# Tuning a minibinder for an addiction module component

The target is an addiction module component from Ectothiorhodospiraceae.

Target sequence: MPQWKCSIAPSSMRDARASLGHLAEDVYRVDADSEQEALEKAKAQIIERRPMMATLPADLLDDWLIAEYDKG

Starting binder: SSPKEQEEMAASIAAIIFLIYRIKMLAKALGVKDPDIDRAIDKGYDVADKLDELFEKGESAAGLEKDTEEVIAALERALSKLQN

Here is the predicted structure of the unmutated complex.
């Protein structure tokens, strides 16, 4: 199962920092079979650490996050 | 600050960020460029940043209650303007 690095896109950092604070700077490494699965796992980790993000539309985090294949 | 105050700050931050998100999406879709909307968004970021700092430190937001109410109202007006 490929490894992915998920992080807040630079263009979205302003919005992300206003709600996540320093958590916006974190990198979320996940194992996933697709980019979409990687993003879903990263969103789950973000919500676990900042539960208020669950009250926002799912599309919001989808717009903020990028997933990059991680060669290790 | 108390657990209830922390929850209220989180809710205020979430409300501000959600309003900014909706405003940006709609303004982009309509091709609207309005300085009053831009100023409301900038004020929203400023208040959300301050609330988040206090939230992370566990400090009270009592000094920001009026600013928070005012910026949410301004963002709601900006969103309403775009919807009609």
């Amino acid at each position: 199962m490929p490894q992915w690095k998920c992080s807040i896109a630079p263009s979205s950092m302003r919005d992300a920092r206003a709600s996540l604070g320093h958590l916006a700077e974190d990198v979320y490494r996940v194992d996933a079979d697709s980019e979409q699965e990687a993003l879903e796992k990263a969103k789950a980790q973000i919500i676990e650490r900042r539960p208020m993000m669950a009250t926002l539309p799912a599309d919001l985090l989808d717009d903020w996050l990028i997933a990059e294949y991680d060669k290790g | 600050s108390s657990p209830k105050e922390q929850e209220e700050m989180a809710a205020s931050i979430a409300a501000i960020i959600f309003l900014i998100y909706r405003i940006k999406m709609l303004a982009k879709a309509l091709g609207v460029k309005d300085p009053d909307i831009d100023r409301a968004i900038d004020k929203g970021y400023d208040v959300a940043d301050k609330l988040d700092e206090l939230f992370e430190k566990g400090e009270s937001a009592a000094g920001l209650e009026k600013d928070t109410e005012e910026v949410i109202a301004a963002l709601e007006r900006a969103l309403s303007k775009l919807q009609n």

Every structure here is computed rather than measured, so read each change in binding as a prediction.

## The binder's first helix

Once isoleucine 13 is changed to asparagine, the binder is predicted to grip more loosely than the template, meaning the best design so far. Ile13 rests against the target's Ser19 and Met52, while the variant cannot be placed with confidence. A polar amide probably makes a poor partner for the greasy methionine.

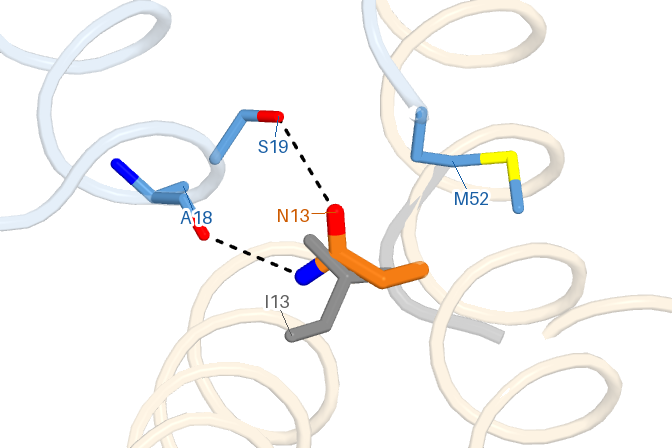
Isoleucine 13 (gray) to asparagine (orange), with the target's Ala18, Ser19 and Met52 in blue. The close-ups each come from a single predicted structure, whose polar contacts are dashed; the description keeps to bonds found in a majority of the models.

The tyrosine 21 to leucine variant shows reduced binding in the model. Tyr21 lies against the target's Leu60 and hydrogen-bonds to its Asp63. No reliable complex emerges with leucine, which is hydrophobic but lacks tyrosine's reach and hydroxyl, and the template stays.

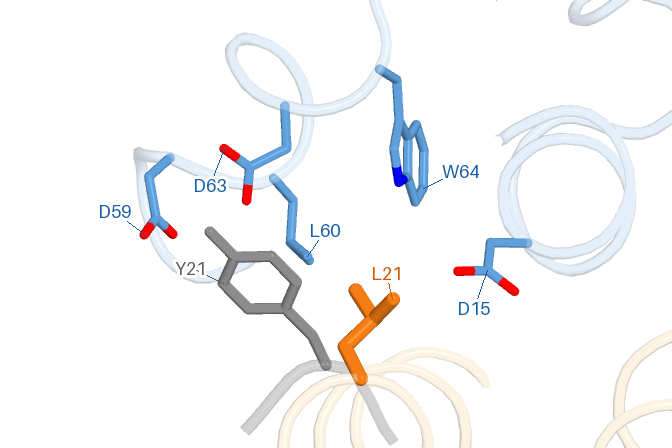
Tyrosine 21 to leucine, near the target's Asp59, Leu60 and Asp63.

If we mutate isoleucine 17 to alanine, we see tighter predicted binding. Ile17 presses against the target's Ala18, Ser19 and Trp64, whereas alanine only grazes Ser19 and Leu60. Elsewhere, the binder's Asp52 gains contact with the target's Gly21, so trimming the side chain may let the two proteins settle together more comfortably. Ala17 joins the template.

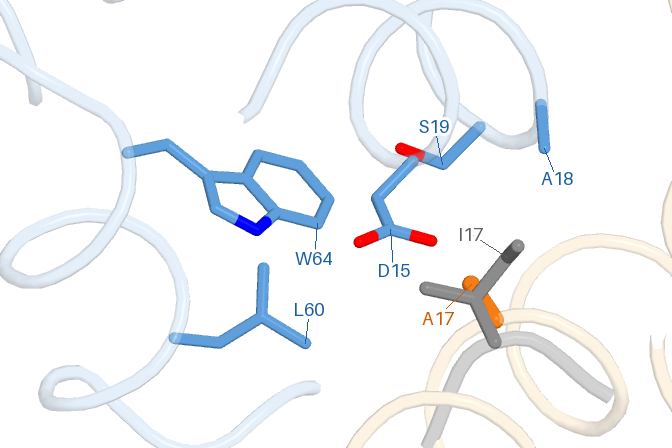
Isoleucine 17 to alanine, with the target's Ala18, Ser19, Leu60 and Trp64.

## Around the target's Arg50 and Met52

With glutamate 56 changed to histidine, modeled affinity appears far lower than the template's. Glu56, on the binder's second helix, forms a salt bridge with the target's Arg50. The variant's placement is uncertain, but a mostly neutral histidine is unlikely to replace that attraction.

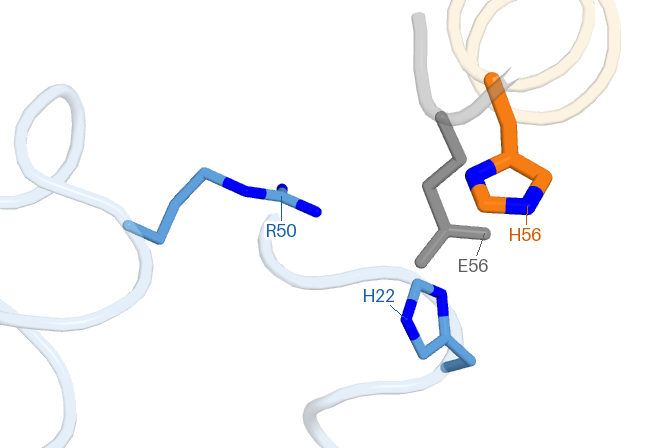
Glutamate 56 to histidine, beside the target's His22 and Arg50.

The alanine 10 to isoleucine variant shows much poorer predicted binding. On the first helix, Ala10 tucks its lone methyl group against the target's Met52. Isoleucine yields no dependable complex, perhaps because its branched side chain needs more room than this spot offers.

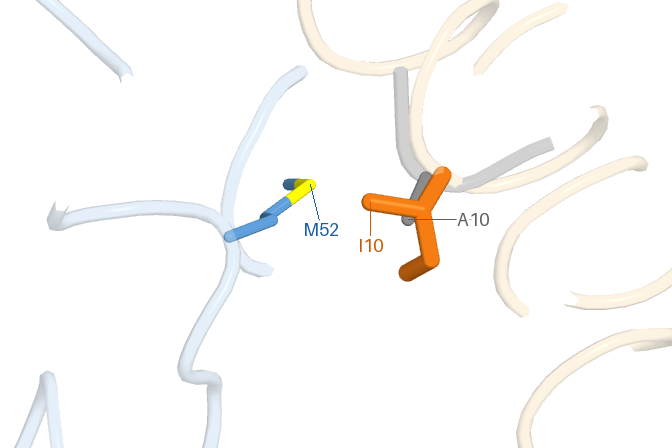
Alanine 10 to isoleucine, facing the target's Met52.

Computed against the template, alanine 10 to leucine is strongly negative for binding. Leucine branches farther from the backbone than isoleucine, yet it too leaves the binding geometry unresolved. That suggests the trouble beside the target's Met52 is bulk itself, and Ala10 stays.

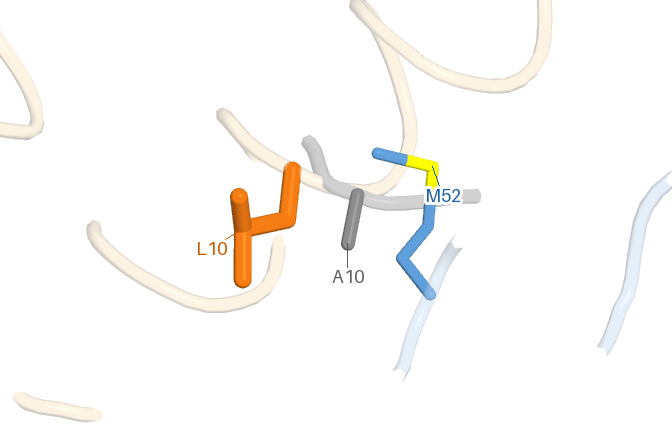
Alanine 10 to leucine, facing the target's Met52.

## Across the face of both helices

Once tyrosine 45 becomes glutamine, the binder is expected to hold the target far more loosely. From the second helix, Tyr45 leans on the target's Arg14 and Asp15 and hydrogen-bonds to the latter. Glutamine can also form hydrogen bonds but gives no convincing complex, hinting that the ring's surface and reach matter.

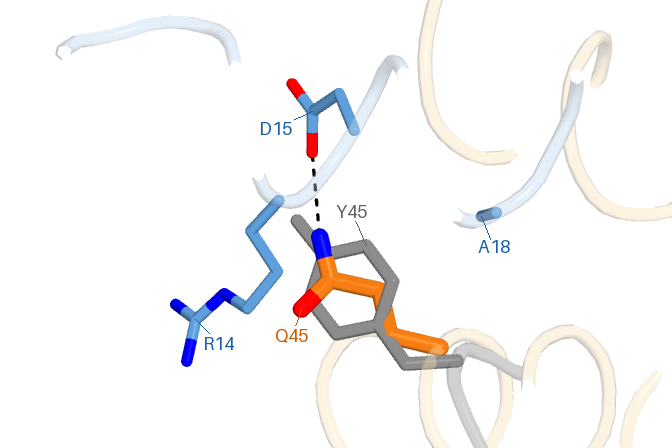
Tyrosine 45 to glutamine, with the target's Arg14, Asp15 and Ala18.

The alanine 14 to phenylalanine variant has sharply reduced binding in the model. Ala14, on the first helix, only brushes the target's Met52, Thr55 and Leu56. Such light contact need not mean there is a pocket to fill: the variant finds no clear docking position, plausibly because the ring crowds those residues.

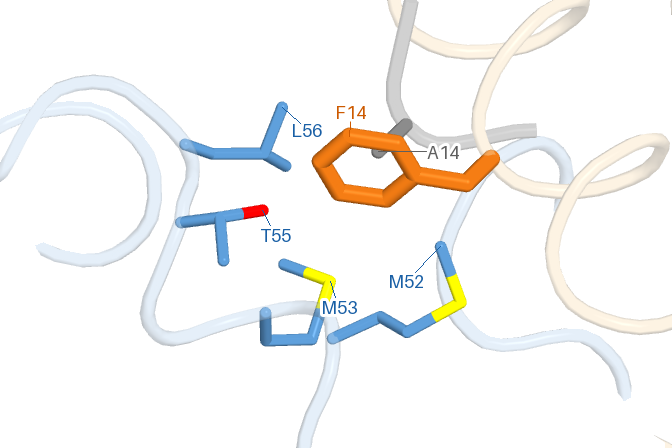
Alanine 14 to phenylalanine, near the target's Met52, Thr55 and Leu56.

If we mutate isoleucine 13 to glutamate, the prediction is much looser binding. This puts a charge where isoleucine meets the target's Ser19 and Met52, and no trustworthy arrangement results. As with asparagine, the likely cost is pulling a polar group out of water while giving up hydrophobic contact.

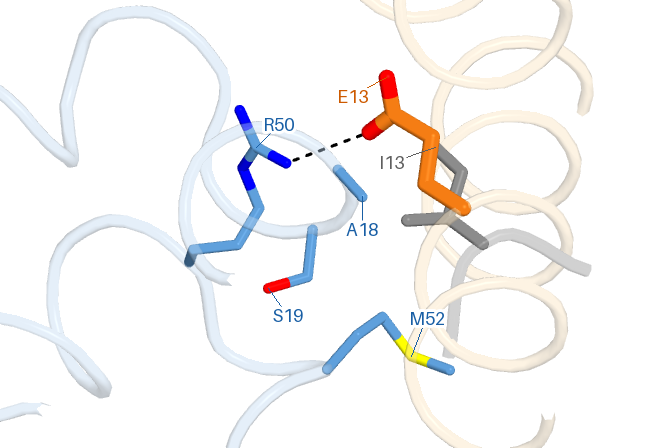
Isoleucine 13 to glutamate, with the target's Ser19, Arg50 and Met52.

For tyrosine 21 to histidine, computed affinity seems far below the template's. Histidine keeps a ring and can hydrogen-bond, but it may be too short to reach both Leu60 and Asp63 on the target. The modeled complex is too uncertain to confirm this.

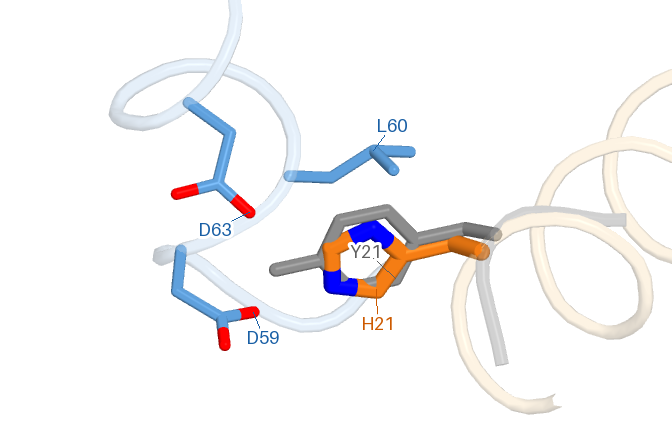
Tyrosine 21 to histidine, beside the target's Asp59, Leu60 and Asp63.

The tyrosine 21 to methionine variant shows much poorer predicted binding, with no settled fit. Methionine could suit the target's Leu60 but cannot donate a side-chain hydrogen bond to its Asp63. Leucine, histidine and methionine all lack a hydroxyl at the tip of a ring, which may be what this position needs.

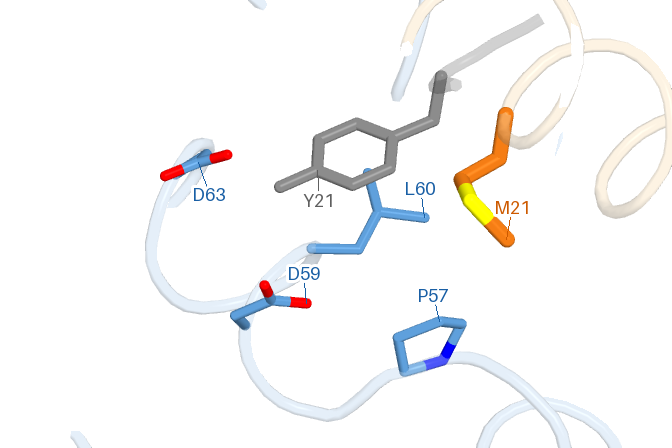
Tyrosine 21 to methionine, near the target's Pro57, Leu60 and Asp63.

Set against the template, phenylalanine 18 to tryptophan computes as a large loss for binding. Phe18, on the first helix, sits against the target's Leu56 and Pro57. Tryptophan's contacts cannot be assigned reliably, but its double ring may be too large for this hydrophobic patch.

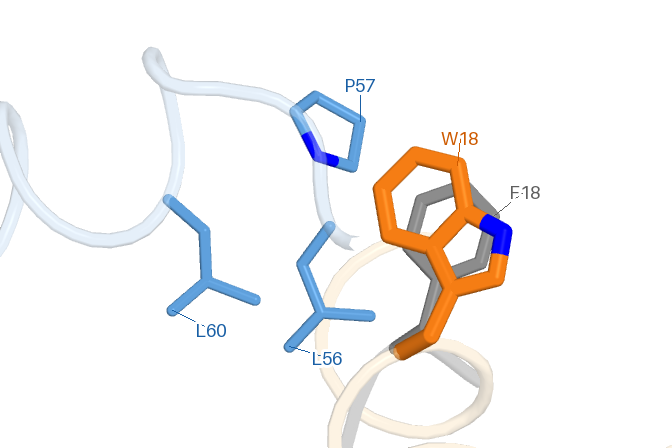
Phenylalanine 18 to tryptophan, with the target's Leu56, Pro57 and Leu60.

Once tyrosine 45 is changed to valine, the modeled grip is far looser and the binder's position is in doubt. Valine is probably too short to cover the target's Arg14 and Asp15, and it has no hydroxyl to offer Asp15. Neither a polar nor a hydrophobic stand-in has matched Tyr45.

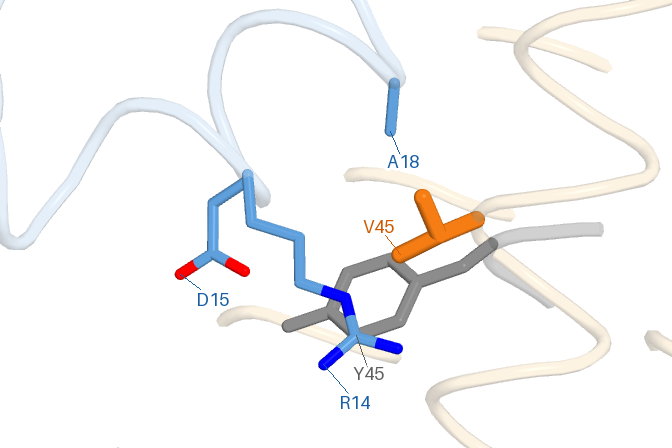
Tyrosine 45 to valine, beside the target's Arg14, Asp15 and Ala18.

The alanine 10 to phenylalanine variant displays greatly reduced predicted binding. A large ring replaces the methyl that meets the target's Met52, and no well-defined complex forms in the model. This fits the crowding inferred for isoleucine and leucine. The template still carries only the Ala17 mutation.

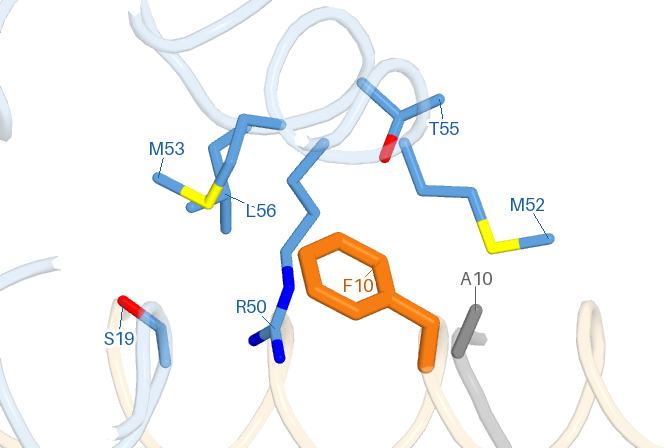
Alanine 10 to phenylalanine, near the target's Arg50, Met52 and Thr55.

## Beside the target's Asp59

If we mutate methionine 25 to lysine, we get tighter computed binding. Met25, on the first helix, has no consistent partner, whereas lysine forms a salt bridge with the target's Asp59. The binder's neighboring Lys24 also gains packing against the target's Asp15. A positive charge seems to suit this acidic surface, and Lys25 enters the template.

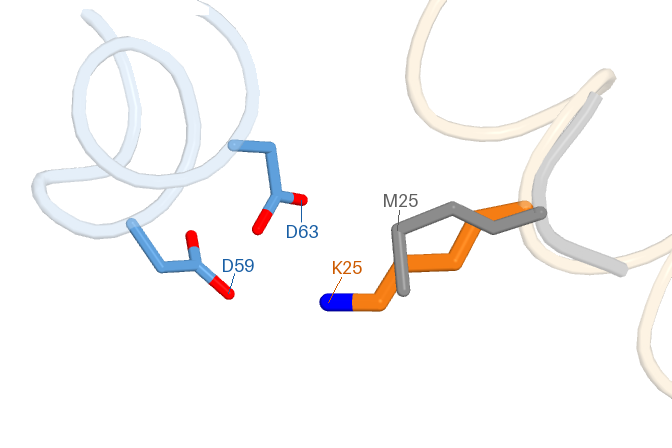
Methionine 25 to lysine, with the target's Asp59 and Asp63.

## Between the target's Ser19 and Arg50

With aspartate 52 changed to tyrosine, predicted affinity looks lower than the template's. Asp52, on the second helix, touches the target's Gly21 and forms a salt bridge with its Arg50. Tyrosine spreads over the target's Ser19, Leu20, Gly21, Arg50 and Met52, hydrogen-bonding to Arg50 and the Leu20 backbone.

Other binder residues lose out in this round, however. Ile13 comes away from the target's Ser19, Phe55 leaves its Arg50, and Glu56 loses a hydrogen bond to its His22 backbone. The ring apparently makes contacts at its neighbors' expense, so the template is unchanged.

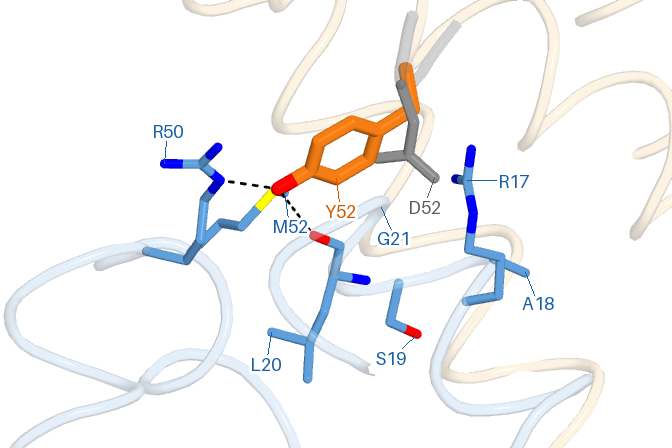
Aspartate 52 to tyrosine, with the target's Ser19, Leu20, Gly21, Arg50 and Met52.

The aspartate 52 to valine variant shows far better predicted binding. Valine gives up the target's Gly21 and the salt bridge to its Arg50, and nestles against Ser19 instead. Meanwhile, the binder's Tyr21 and Phe55 gain packing with the target's Asp63 and Met52, respectively, and Glu56 gains a hydrogen bond to the target's His22. A compact nonpolar residue may help the whole interface seat better. Val52 is kept.

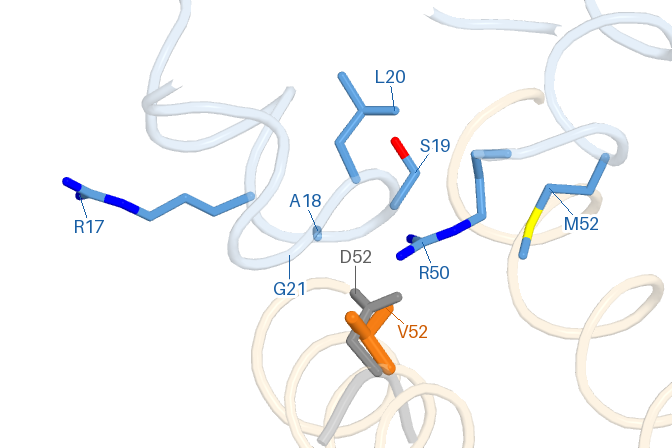
Aspartate 52 to valine, with the target's Ser19, Gly21, Arg50 and Met52.

## The whole interface

The best design combines Ala17, Lys25 and Val52. It is predicted to bind far better than the starting binder, with a confidently modeled interface.

Final binder: SSPKEQEEMAASIAAIAFLIYRIKKLAKALGVKDPDIDRAIDKGYDVADKLVELFEKGESAAGLEKDTEEVIAALERALSKLQN

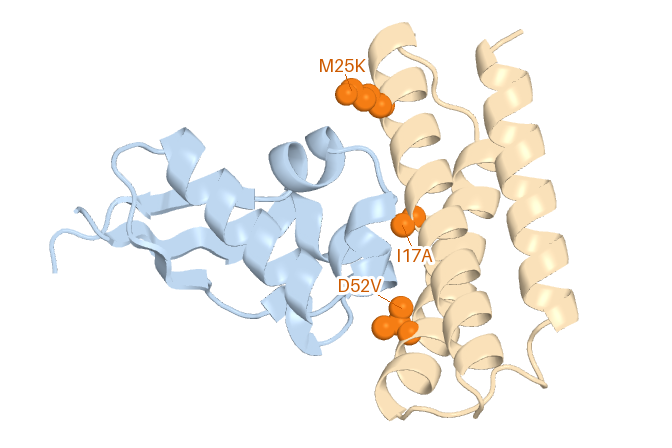
The final complex, with the target in pale blue, the binder in pale orange and the mutated side chains as orange spheres.

On the binder's first helix, the predictions favor small side chains at 10, 14 and 17, hydrophobic Ile13 against the target's Ser19 and Met52, and Phe18 against its Pro57. They favor tyrosine at both 21 and 45, where each combines packing with hydrogen bonding to target aspartates. On the second helix, compact Val52 is preferred to aspartate or tyrosine.

They also favor complementary charges, with the binder's Lys25 facing Asp59 and its Glu56 facing Arg50. The binder's Lys24 and Asp49 form further salt bridges with the target's Asp15 and Arg14, and its Ala48 and Phe55 add packing, though no round tests these positions.

In these models, the binder changes to avoid are added bulk at 10, 14 or 18, a polar residue at 13, and the loss of either interface tyrosine or the negative charge at 56.